Mutating a nanobody against a bacterial YbaK domain protein

The target is a bacterial YbaK/aminoacyl-tRNA synthetase-associated domain-containing protein, possibly a single domain of it.

Target sequence: MVAMLEVVTMKEIDAIFAVTDALGIHREKLVIPLGPATPGRVRRLPSGKLEITVDAARPIEEWVRELPGLITAAGGG

Starting nanobody, numbered sequentially along the chain: QVQLVESGGGVVQTGDSLMLSCTVSGHTSSIILLGWFRQTPRKQREFVAAINRSDGFEIYGNSVKGRFTVSRDNAKNMVYLRMNSLKPEDTAVYFCAVAVSLSDYFYLPESWDYWGQGTQVTVSS

This is the structural model for those sequences.
């Protein structure tokens, strides 16, 4: 049984970077809360940076496959 | 060795903004993370925010969500914490810290190698 994620670690951050690097998004544009959520989400902050809140209930390997779509929805506006 | 000196603390009112600064000196080329913790009496140090020195990604603790911004100036060896919409619950001694290695558990105080002396922030209701 996979326990829910309580706090973001480098495992999740590195998985996010694999996606955001491939999309050409500079890491300085990213804000990552330590607290995950259900569901995970992406939103654009007033600063123009992307806040990426990791999903608490899903393995990071599965959730990051949705990340490009979440980023598009947040930045596509 | 690395030395850290915080400044910018003080007494402010609920809803105010305040910016803390930290001067980092010594062997600064080895620094990976720069960050901020805070501590109230009878509680352990709480992670507030961190920024990666080289690539600039930012990490925030849950209690400061959307209100605080961490930043750095590598040329001046400075790290900053801008605190907006301050609340009485933000009253604490704020510590600047640096880590020279990257731990999976970077939000824990024991993962940080060098610490400042702390600066008091007091938020009046």
């Amino acid at each position: 049984m996979v326990a829910m994620l309580e706090v973001v670690t480098m495992k999740e951050i590195d998985a996010i970077f694999a996606v955001t690097d491939a999309l050409g998004i500079h890491r300085e544009k990213l804000v990552i809360p330590l607290g995950p959520a259900t569901p995970g989400r992406v939103r654009r902050l007033p600063s123009g940076k992307l806040e990426i809140t990791v999903d608490a209930a899903r393995p990071i390997e599965e959730w990051v496959r949705e990340l490009p779509g979440l980023i598009t929805a947040a930045g596509g506006g | 060795q690395v030395q850290l000196v915080e400044s910018g603390g003080g007494v402010v009112q609920t809803g105010d903004s305040l910016m803390l600064s930290c001067t980092v000196s010594g062997h600064t080329s080895s620094i990976i993370l720069l960050g901020w913790f805070r501590q109230t009496p009878r509680k352990q140090r709480e992670f507030v925010a961190a920024i990666n020195r080289s690539d600039g990604f930012e990490i925030y603790g849950n209690s400061v969500k959307g209100r605080f911004t961490v930043s750095r100036d590598n040329a001046k060896n400075m790290v900053y914490l801008r605190m907006n919409s301050l609340k009485p619950e933000d009253t604490a001694v704020y510590f600047c810290a640096v880590a020279v290695s990257l731990s999976d558990y970077f939000y824990l105080p024991e993962s940080w190698d060098y610490w400042g002396q702390g600066t008091q922030v007091t938020v009046s209701s």

All structures and binding effects described here are computed, and none has been measured.

The first candidate carries F57->W in the binder's CDR2, where the phenylalanine rests against target I13, F17 and R27. The result is a large predicted loss, and the starting design remains the parent, the design on which the next mutation is made. The variant has no reliable docked arrangement, so its contacts cannot be read. The larger indole ring may be hard to accommodate in this version of the interface.

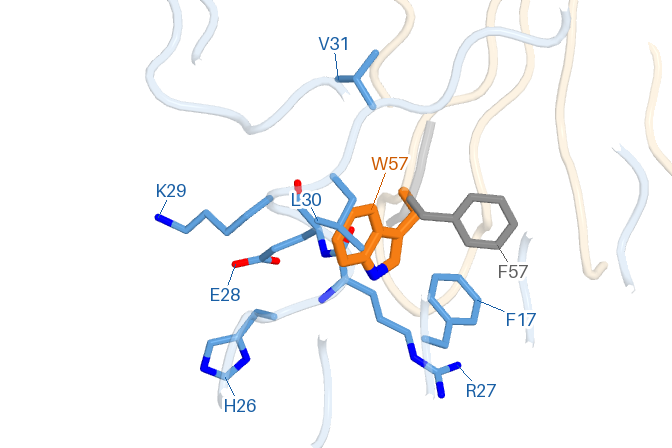
F57->W overlaid on the parent's pose near target F17, R27 and L30, with the old side chain gray, the new one orange and target residues blue. The close-ups each come from a single predicted structure, whose polar contacts are dashed; the description keeps to bonds found in a majority of the models.

In CDR3, Y105->R replaces a tyrosine that lies against T9, a target loop residue just ahead of a helix. Computed binding goes up, and this candidate becomes the parent. R105 makes no lasting contact with the target, but its binder neighbor D104 now hydrogen bonds to target T9 and to the backbone of M10 and K11. The benefit is probably indirect, with CDR3 settling so that position 104 meets the start of the helix.

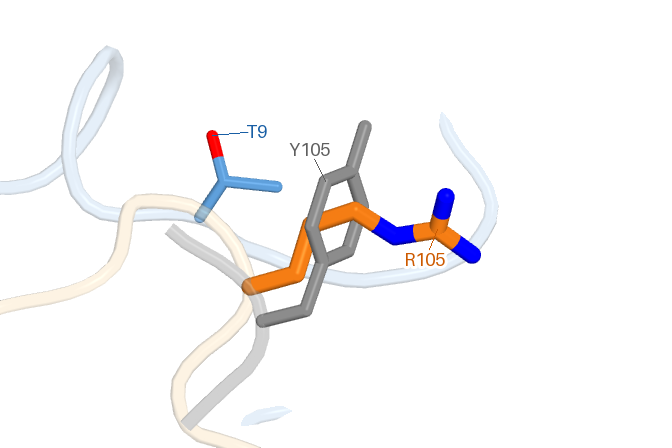
Y105->R beside target T9.

D104->G removes the binder side chain that makes those hydrogen bonds to target T9, M10 and K11. The mutation is predicted to be damaging and is dropped. Glycine keeps only a hydrogen bond that the aspartate also made, from its own main chain to that of M10. Losing the side-chain contacts is the likely cost, and glycine may also loosen the loop.

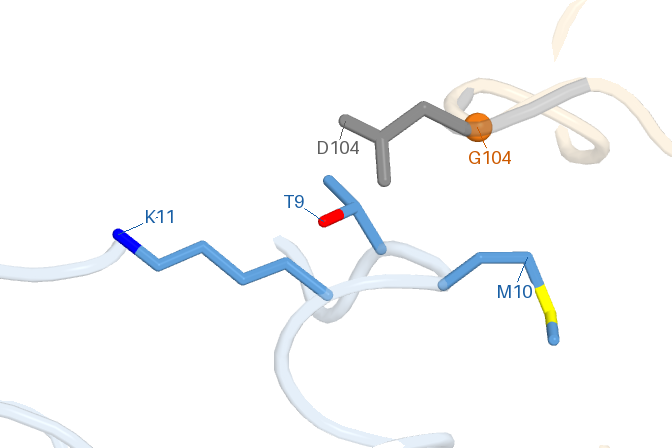
D104->G with target T9, M10 and K11.

The next candidate, D104->L, exchanges the same hydrogen-bonding aspartate for a nonpolar residue of similar size. It brings a predicted gain and takes over as parent. The leucine lies against target T9, M10 and K11 and preserves the main-chain bond to M10. Together with the glycine result, this suggests that the site rewards a side chain that covers it, polar or not. Leucine also avoids the cost of stripping water from a charged group.

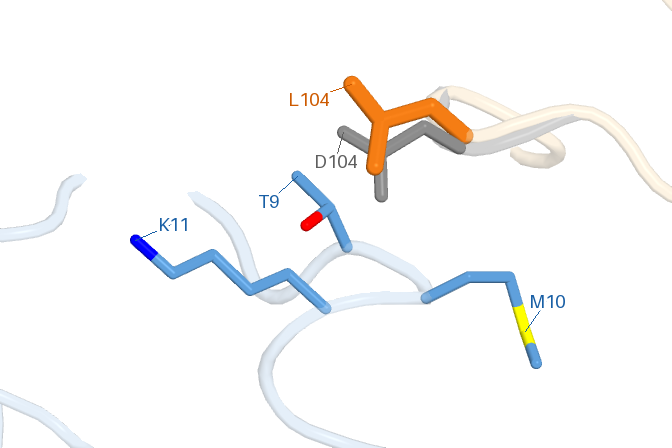
D104->L with target T9, M10 and K11.

Back in CDR2, F57->R puts a positive charge in place of the ring that contacts target I13, F17 and R27. Computed binding goes down sharply, and the parent keeps F57. No dependable complex emerges. Arginine is plausibly a poor match both for the hydrophobic I13 and F17 and for the like charge of R27.

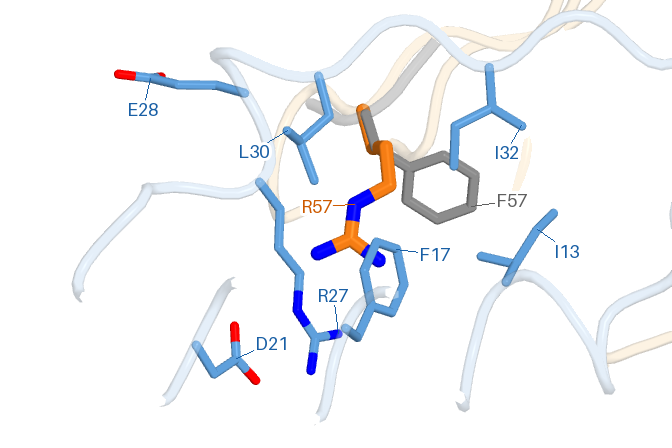
F57->R superimposed on the parent's pose, near target I13, F17, D21 and R27.

L102->V shortens a CDR3 side chain that touches M10 on the target helix. This gives a predicted loss, so L102 stays. Valine still reaches M10, and the contacts alone do not explain the difference. Its shorter, beta-branched shape may fit the methionine less closely.

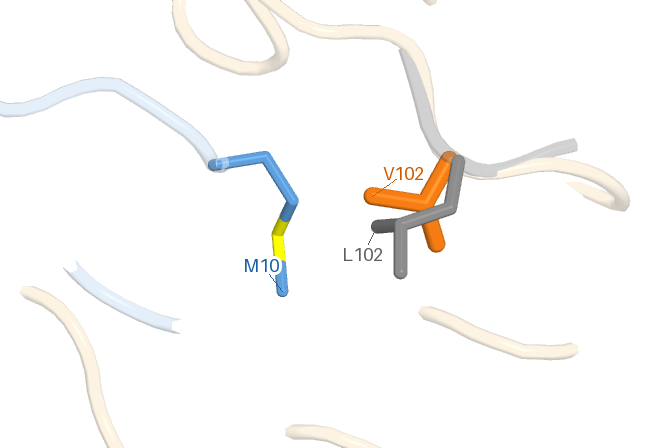
L102->V next to target M10.

Binder D55, in CDR2, lies along target R27, forms a salt bridge with it, and shares a main-chain hydrogen bond with target E28. The mutation D55->Y is predicted to be severely damaging and is not kept. The variant's placement on the target is uncertain. Tyrosine cannot supply a negative charge to pair with R27, which is a likely cause, and its bulk may add to the problem.

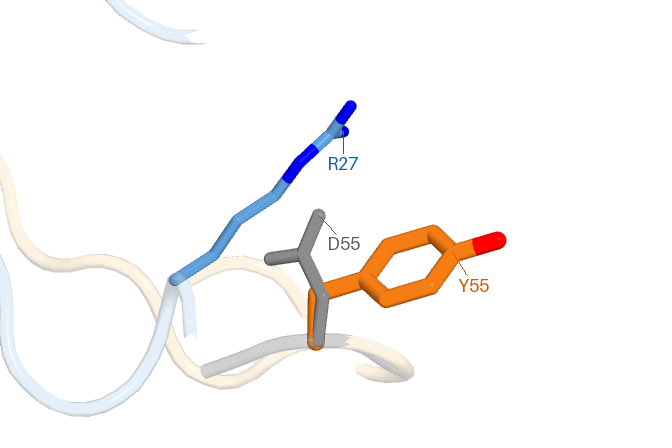
D55->Y placed on the parent's pose beside target R27.

F57->W is now made on the parent that carries L104 and R105, again replacing the ring that sits on target I13, F17 and R27. This time it is predicted to be advantageous, and the candidate is the new parent. The tryptophan keeps F17 and R27 and trades I13 for M10, the target residue that CDR3 also holds. Its broader ring may join the CDR2 and CDR3 contacts into one patch. Only positions 104 and 105 distinguish this candidate from the first, so the reversal appears to depend on CDR3, though neither mutation can be singled out.

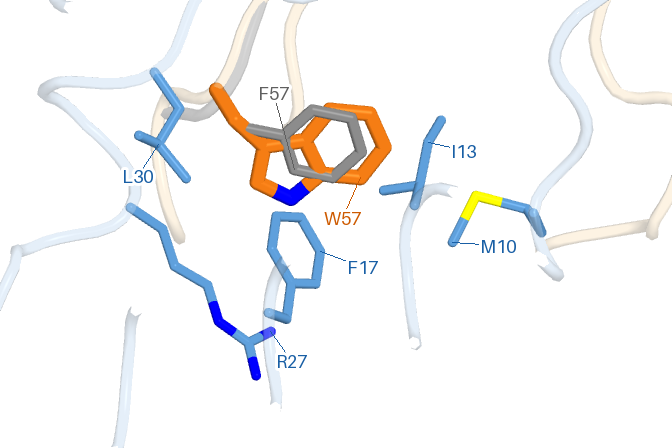
F57->W among target M10, I13, F17, R27 and L30.

W57->A cuts the binder ring spanning target M10, F17 and R27 down to a methyl group. A large predicted loss follows, and W57 is retained. The model gives no trustworthy binding arrangement. Alanine presumably leaves most of this hydrophobic surface uncovered.

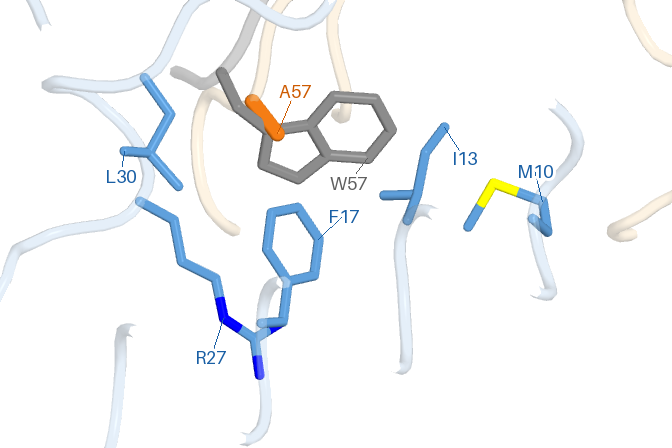
W57->A among target M10, I13, F17, R27 and L30.

With D55->T, a small neutral residue replaces the binder aspartate that pairs with target R27 and bonds to the E28 backbone. Computed binding goes down steeply, leaving the parent unchanged. The candidate does not dock convincingly. Threonine is far smaller than tyrosine and can still hydrogen bond, so the missing charge looks a better explanation than crowding.

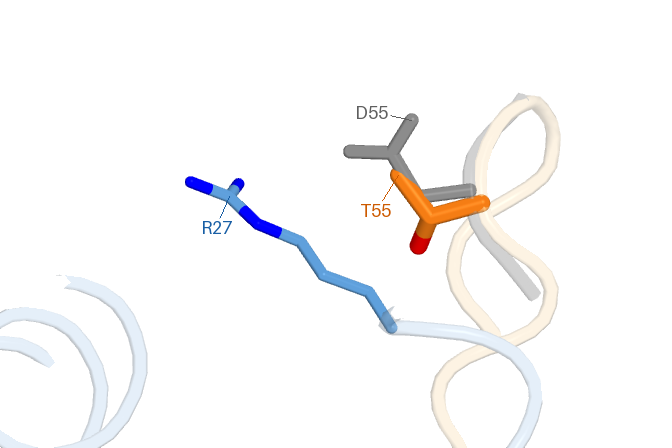
D55->T overlaid on the parent's pose beside target R27.

D55->G takes away the side chain facing target R27 altogether, leaving the main-chain atoms that bond to E28. This is predicted to be strongly damaging, and D55 stays. Again there is no reliable complex to inspect. Glycine could in principle make the same backbone bond, so that bond seems insufficient without the salt bridge.

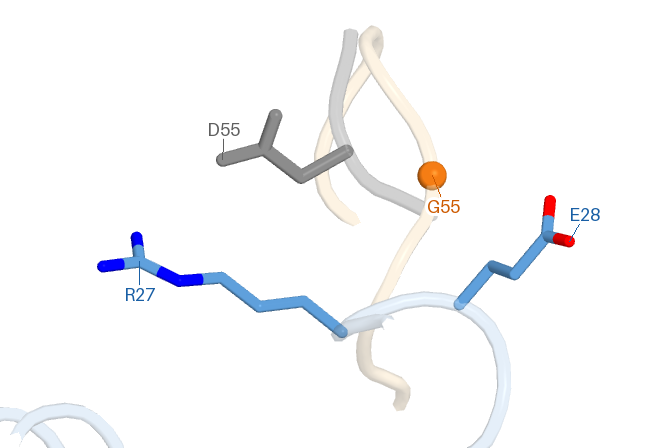
D55->G set onto the parent's pose with target R27 and E28.

The candidate W57->V offers a compact hydrophobic side chain where the binder's tryptophan meets target M10, F17 and R27. The predicted loss is large, and the mutation is discarded. Its position on the target is poorly defined. Hydrophobic character alone seems not to be enough here, since valine lacks the reach and flat face of an aromatic ring.

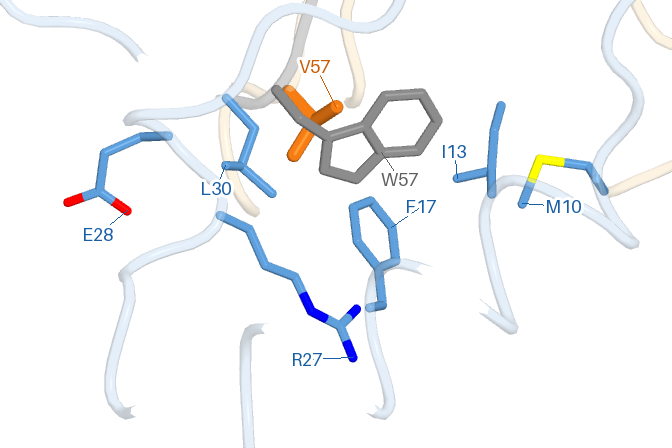
W57->V with target M10, I13, F17, R27 and L30.

Between binder D55 and W57 sits G56, which only grazes target R27 and E28. Mutating it, G56->Y, sends computed binding far down, and the parent keeps its glycine. No credible docking is obtained. There may be no room for a ring, or CDR2 may need a backbone conformation that glycine adopts most easily. A single substitution cannot separate these possibilities.

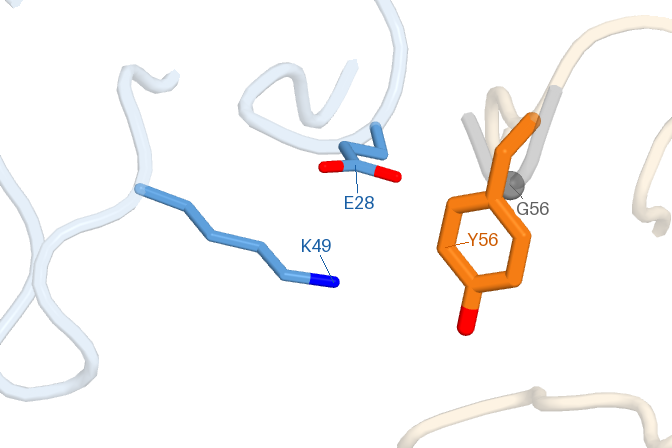
G56->Y near target E28 and K49.

F106->V shrinks a CDR3 residue whose ring contacts target T9, M10, I13 and L34. The mutation yields a predicted gain and is carried forward in the new parent. Valine touches only M10, and binder I59 also loses a contact with target I13. The contacts therefore do not account for the improvement. One possibility is that the smaller residue eases crowding near M10, where W57 also sits.

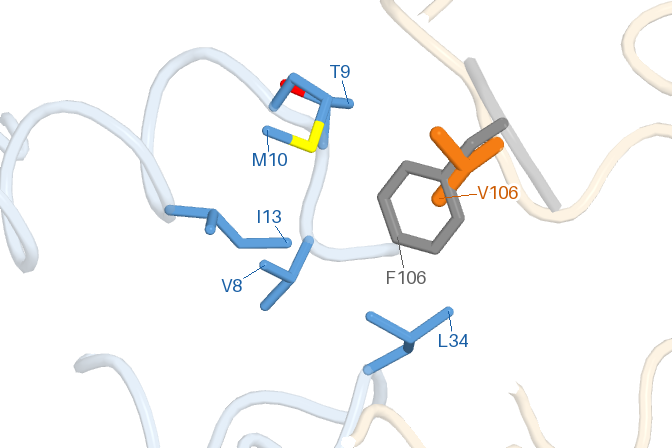
F106->V with target V8, T9, M10, I13 and L34.

On this parent, W57->L swaps the indole lying on target M10, F17 and R27 for an aliphatic chain. Computed binding goes down, and tryptophan stays. Leucine keeps F17 but turns to L30 and I32 on the target strand, giving up M10 and R27. The strand contacts apparently do not make up for those that a broad ring forms with the helices.

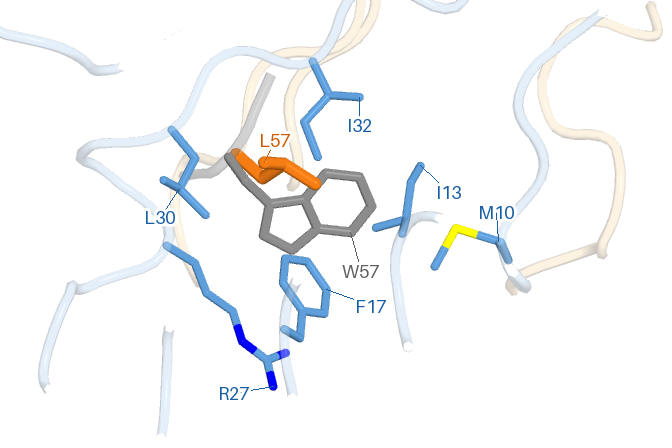
W57->L among target M10, F17, R27, L30 and I32.

D55->N keeps nearly the shape of the binder aspartate that meets target R27 and the E28 backbone, while removing its charge. The outcome is a large predicted loss, so the parent stands. The variant has no well-determined place on the target. Because asparagine is such a close mimic, this is the clearest sign that the negative charge opposite R27 is what matters, in agreement with the tyrosine, threonine and glycine results.

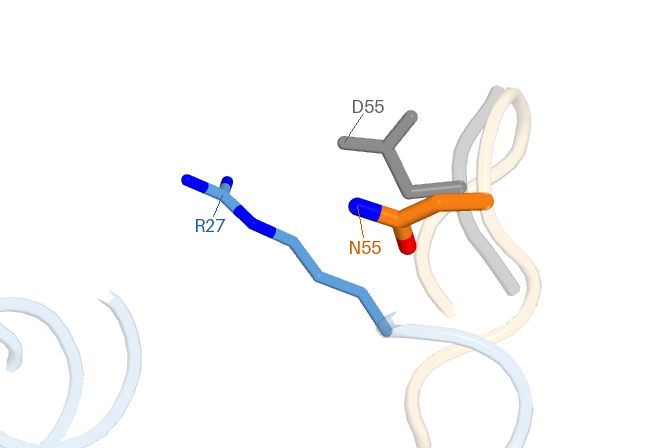
D55->N superimposed on the parent's pose beside target R27.

W57->V is repeated with V106 now in the binder, once more removing the ring from target M10, F17 and R27. It is again predicted to be very damaging and is rejected. This time the contacts can be read: valine touches target F17, L30 and I32, as leucine does. It fares worse than leucine, probably because it fills less of the space that tryptophan vacates.

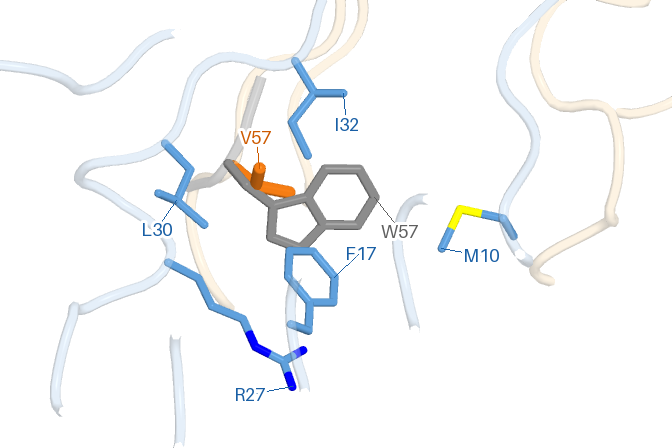
W57->V with target M10, F17, R27, L30 and I32.

Binder Y107, in CDR3, leans on the target loop residues V7 and L34. Y107->M is predicted to be tolerated, with computed binding about level, and the parent is kept. Methionine holds V7 and lets go of L34. This suggests that neither the aromatic ring nor its contact with L34 is essential here.

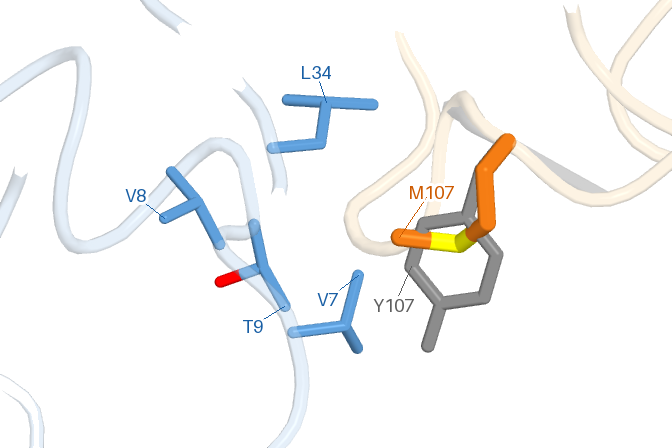
Y107->M with target V7, V8, T9 and L34.

Y107->W enlarges the same binder ring between target V7 and L34. Computed binding is essentially unchanged, and Y107 remains. Tryptophan touches V7 and T9 instead. All three residues tried here reach V7, so the position seems to accept various large, mostly nonpolar side chains.

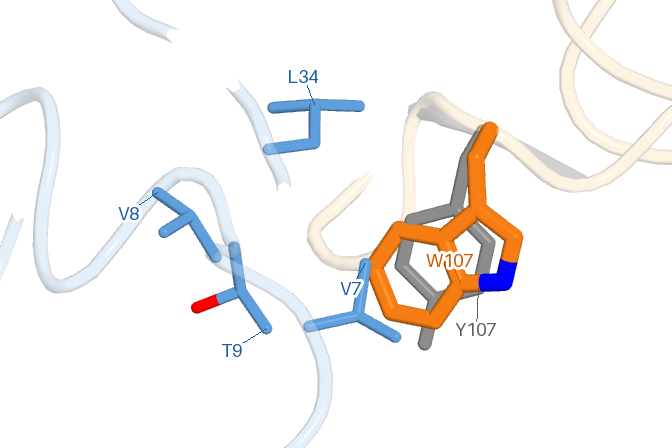
Y107->W with target V7, V8, T9 and L34.

The best design overall is the candidate made by F106->V, which combines F57->W, D104->L, Y105->R and F106->V. Its predicted binding is far better than that of the starting nanobody, and its interface is modelled with confidence.

Final sequence: QVQLVESGGGVVQTGDSLMLSCTVSGHTSSIILLGWFRQTPRKQREFVAAINRSDGWEIYGNSVKGRFTVSRDNAKNMVYLRMNSLKPEDTAVYFCAVAVSLSLRVYLPESWDYWGQGTQVTVSS

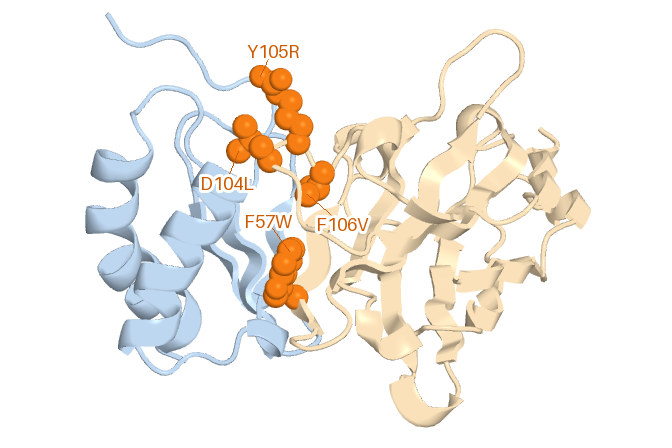
The whole final complex, with the target pale blue, the binder pale orange and the side chains that differ from the start as orange spheres.

Against this target, the predictions favor a binder whose CDR2 presents aspartate at 55 to target R27, glycine at 56, and an aromatic ring at 57 over target F17 and R27. Tryptophan, which also reaches M10, is preferred at 57 once L104 and R105 are present, while phenylalanine does better with the original CDR3. Just beyond, binder E58 and Y60 form main-chain hydrogen bonds to target L30, I32 and L34, E58 pairs with target K49, and binder F47 and I59 cover L34. These contacts are present in both the starting and final designs, but no mutation tests them.

In CDR3, the predictions favor nonpolar side chains gathered around target T9, M10 and K11: leucine at 102 and 104, and valine rather than phenylalanine at 106. Arginine is preferred to tyrosine at 105, apparently for an indirect reason, and tyrosine, methionine and tryptophan serve about equally at 107 beside target V7. The changes to avoid, as computed, are losing the charge at 55, adding a bulky ring at 56, putting a small, aliphatic or positively charged residue at 57, shortening 102 to valine, and leaving 104 without a side chain.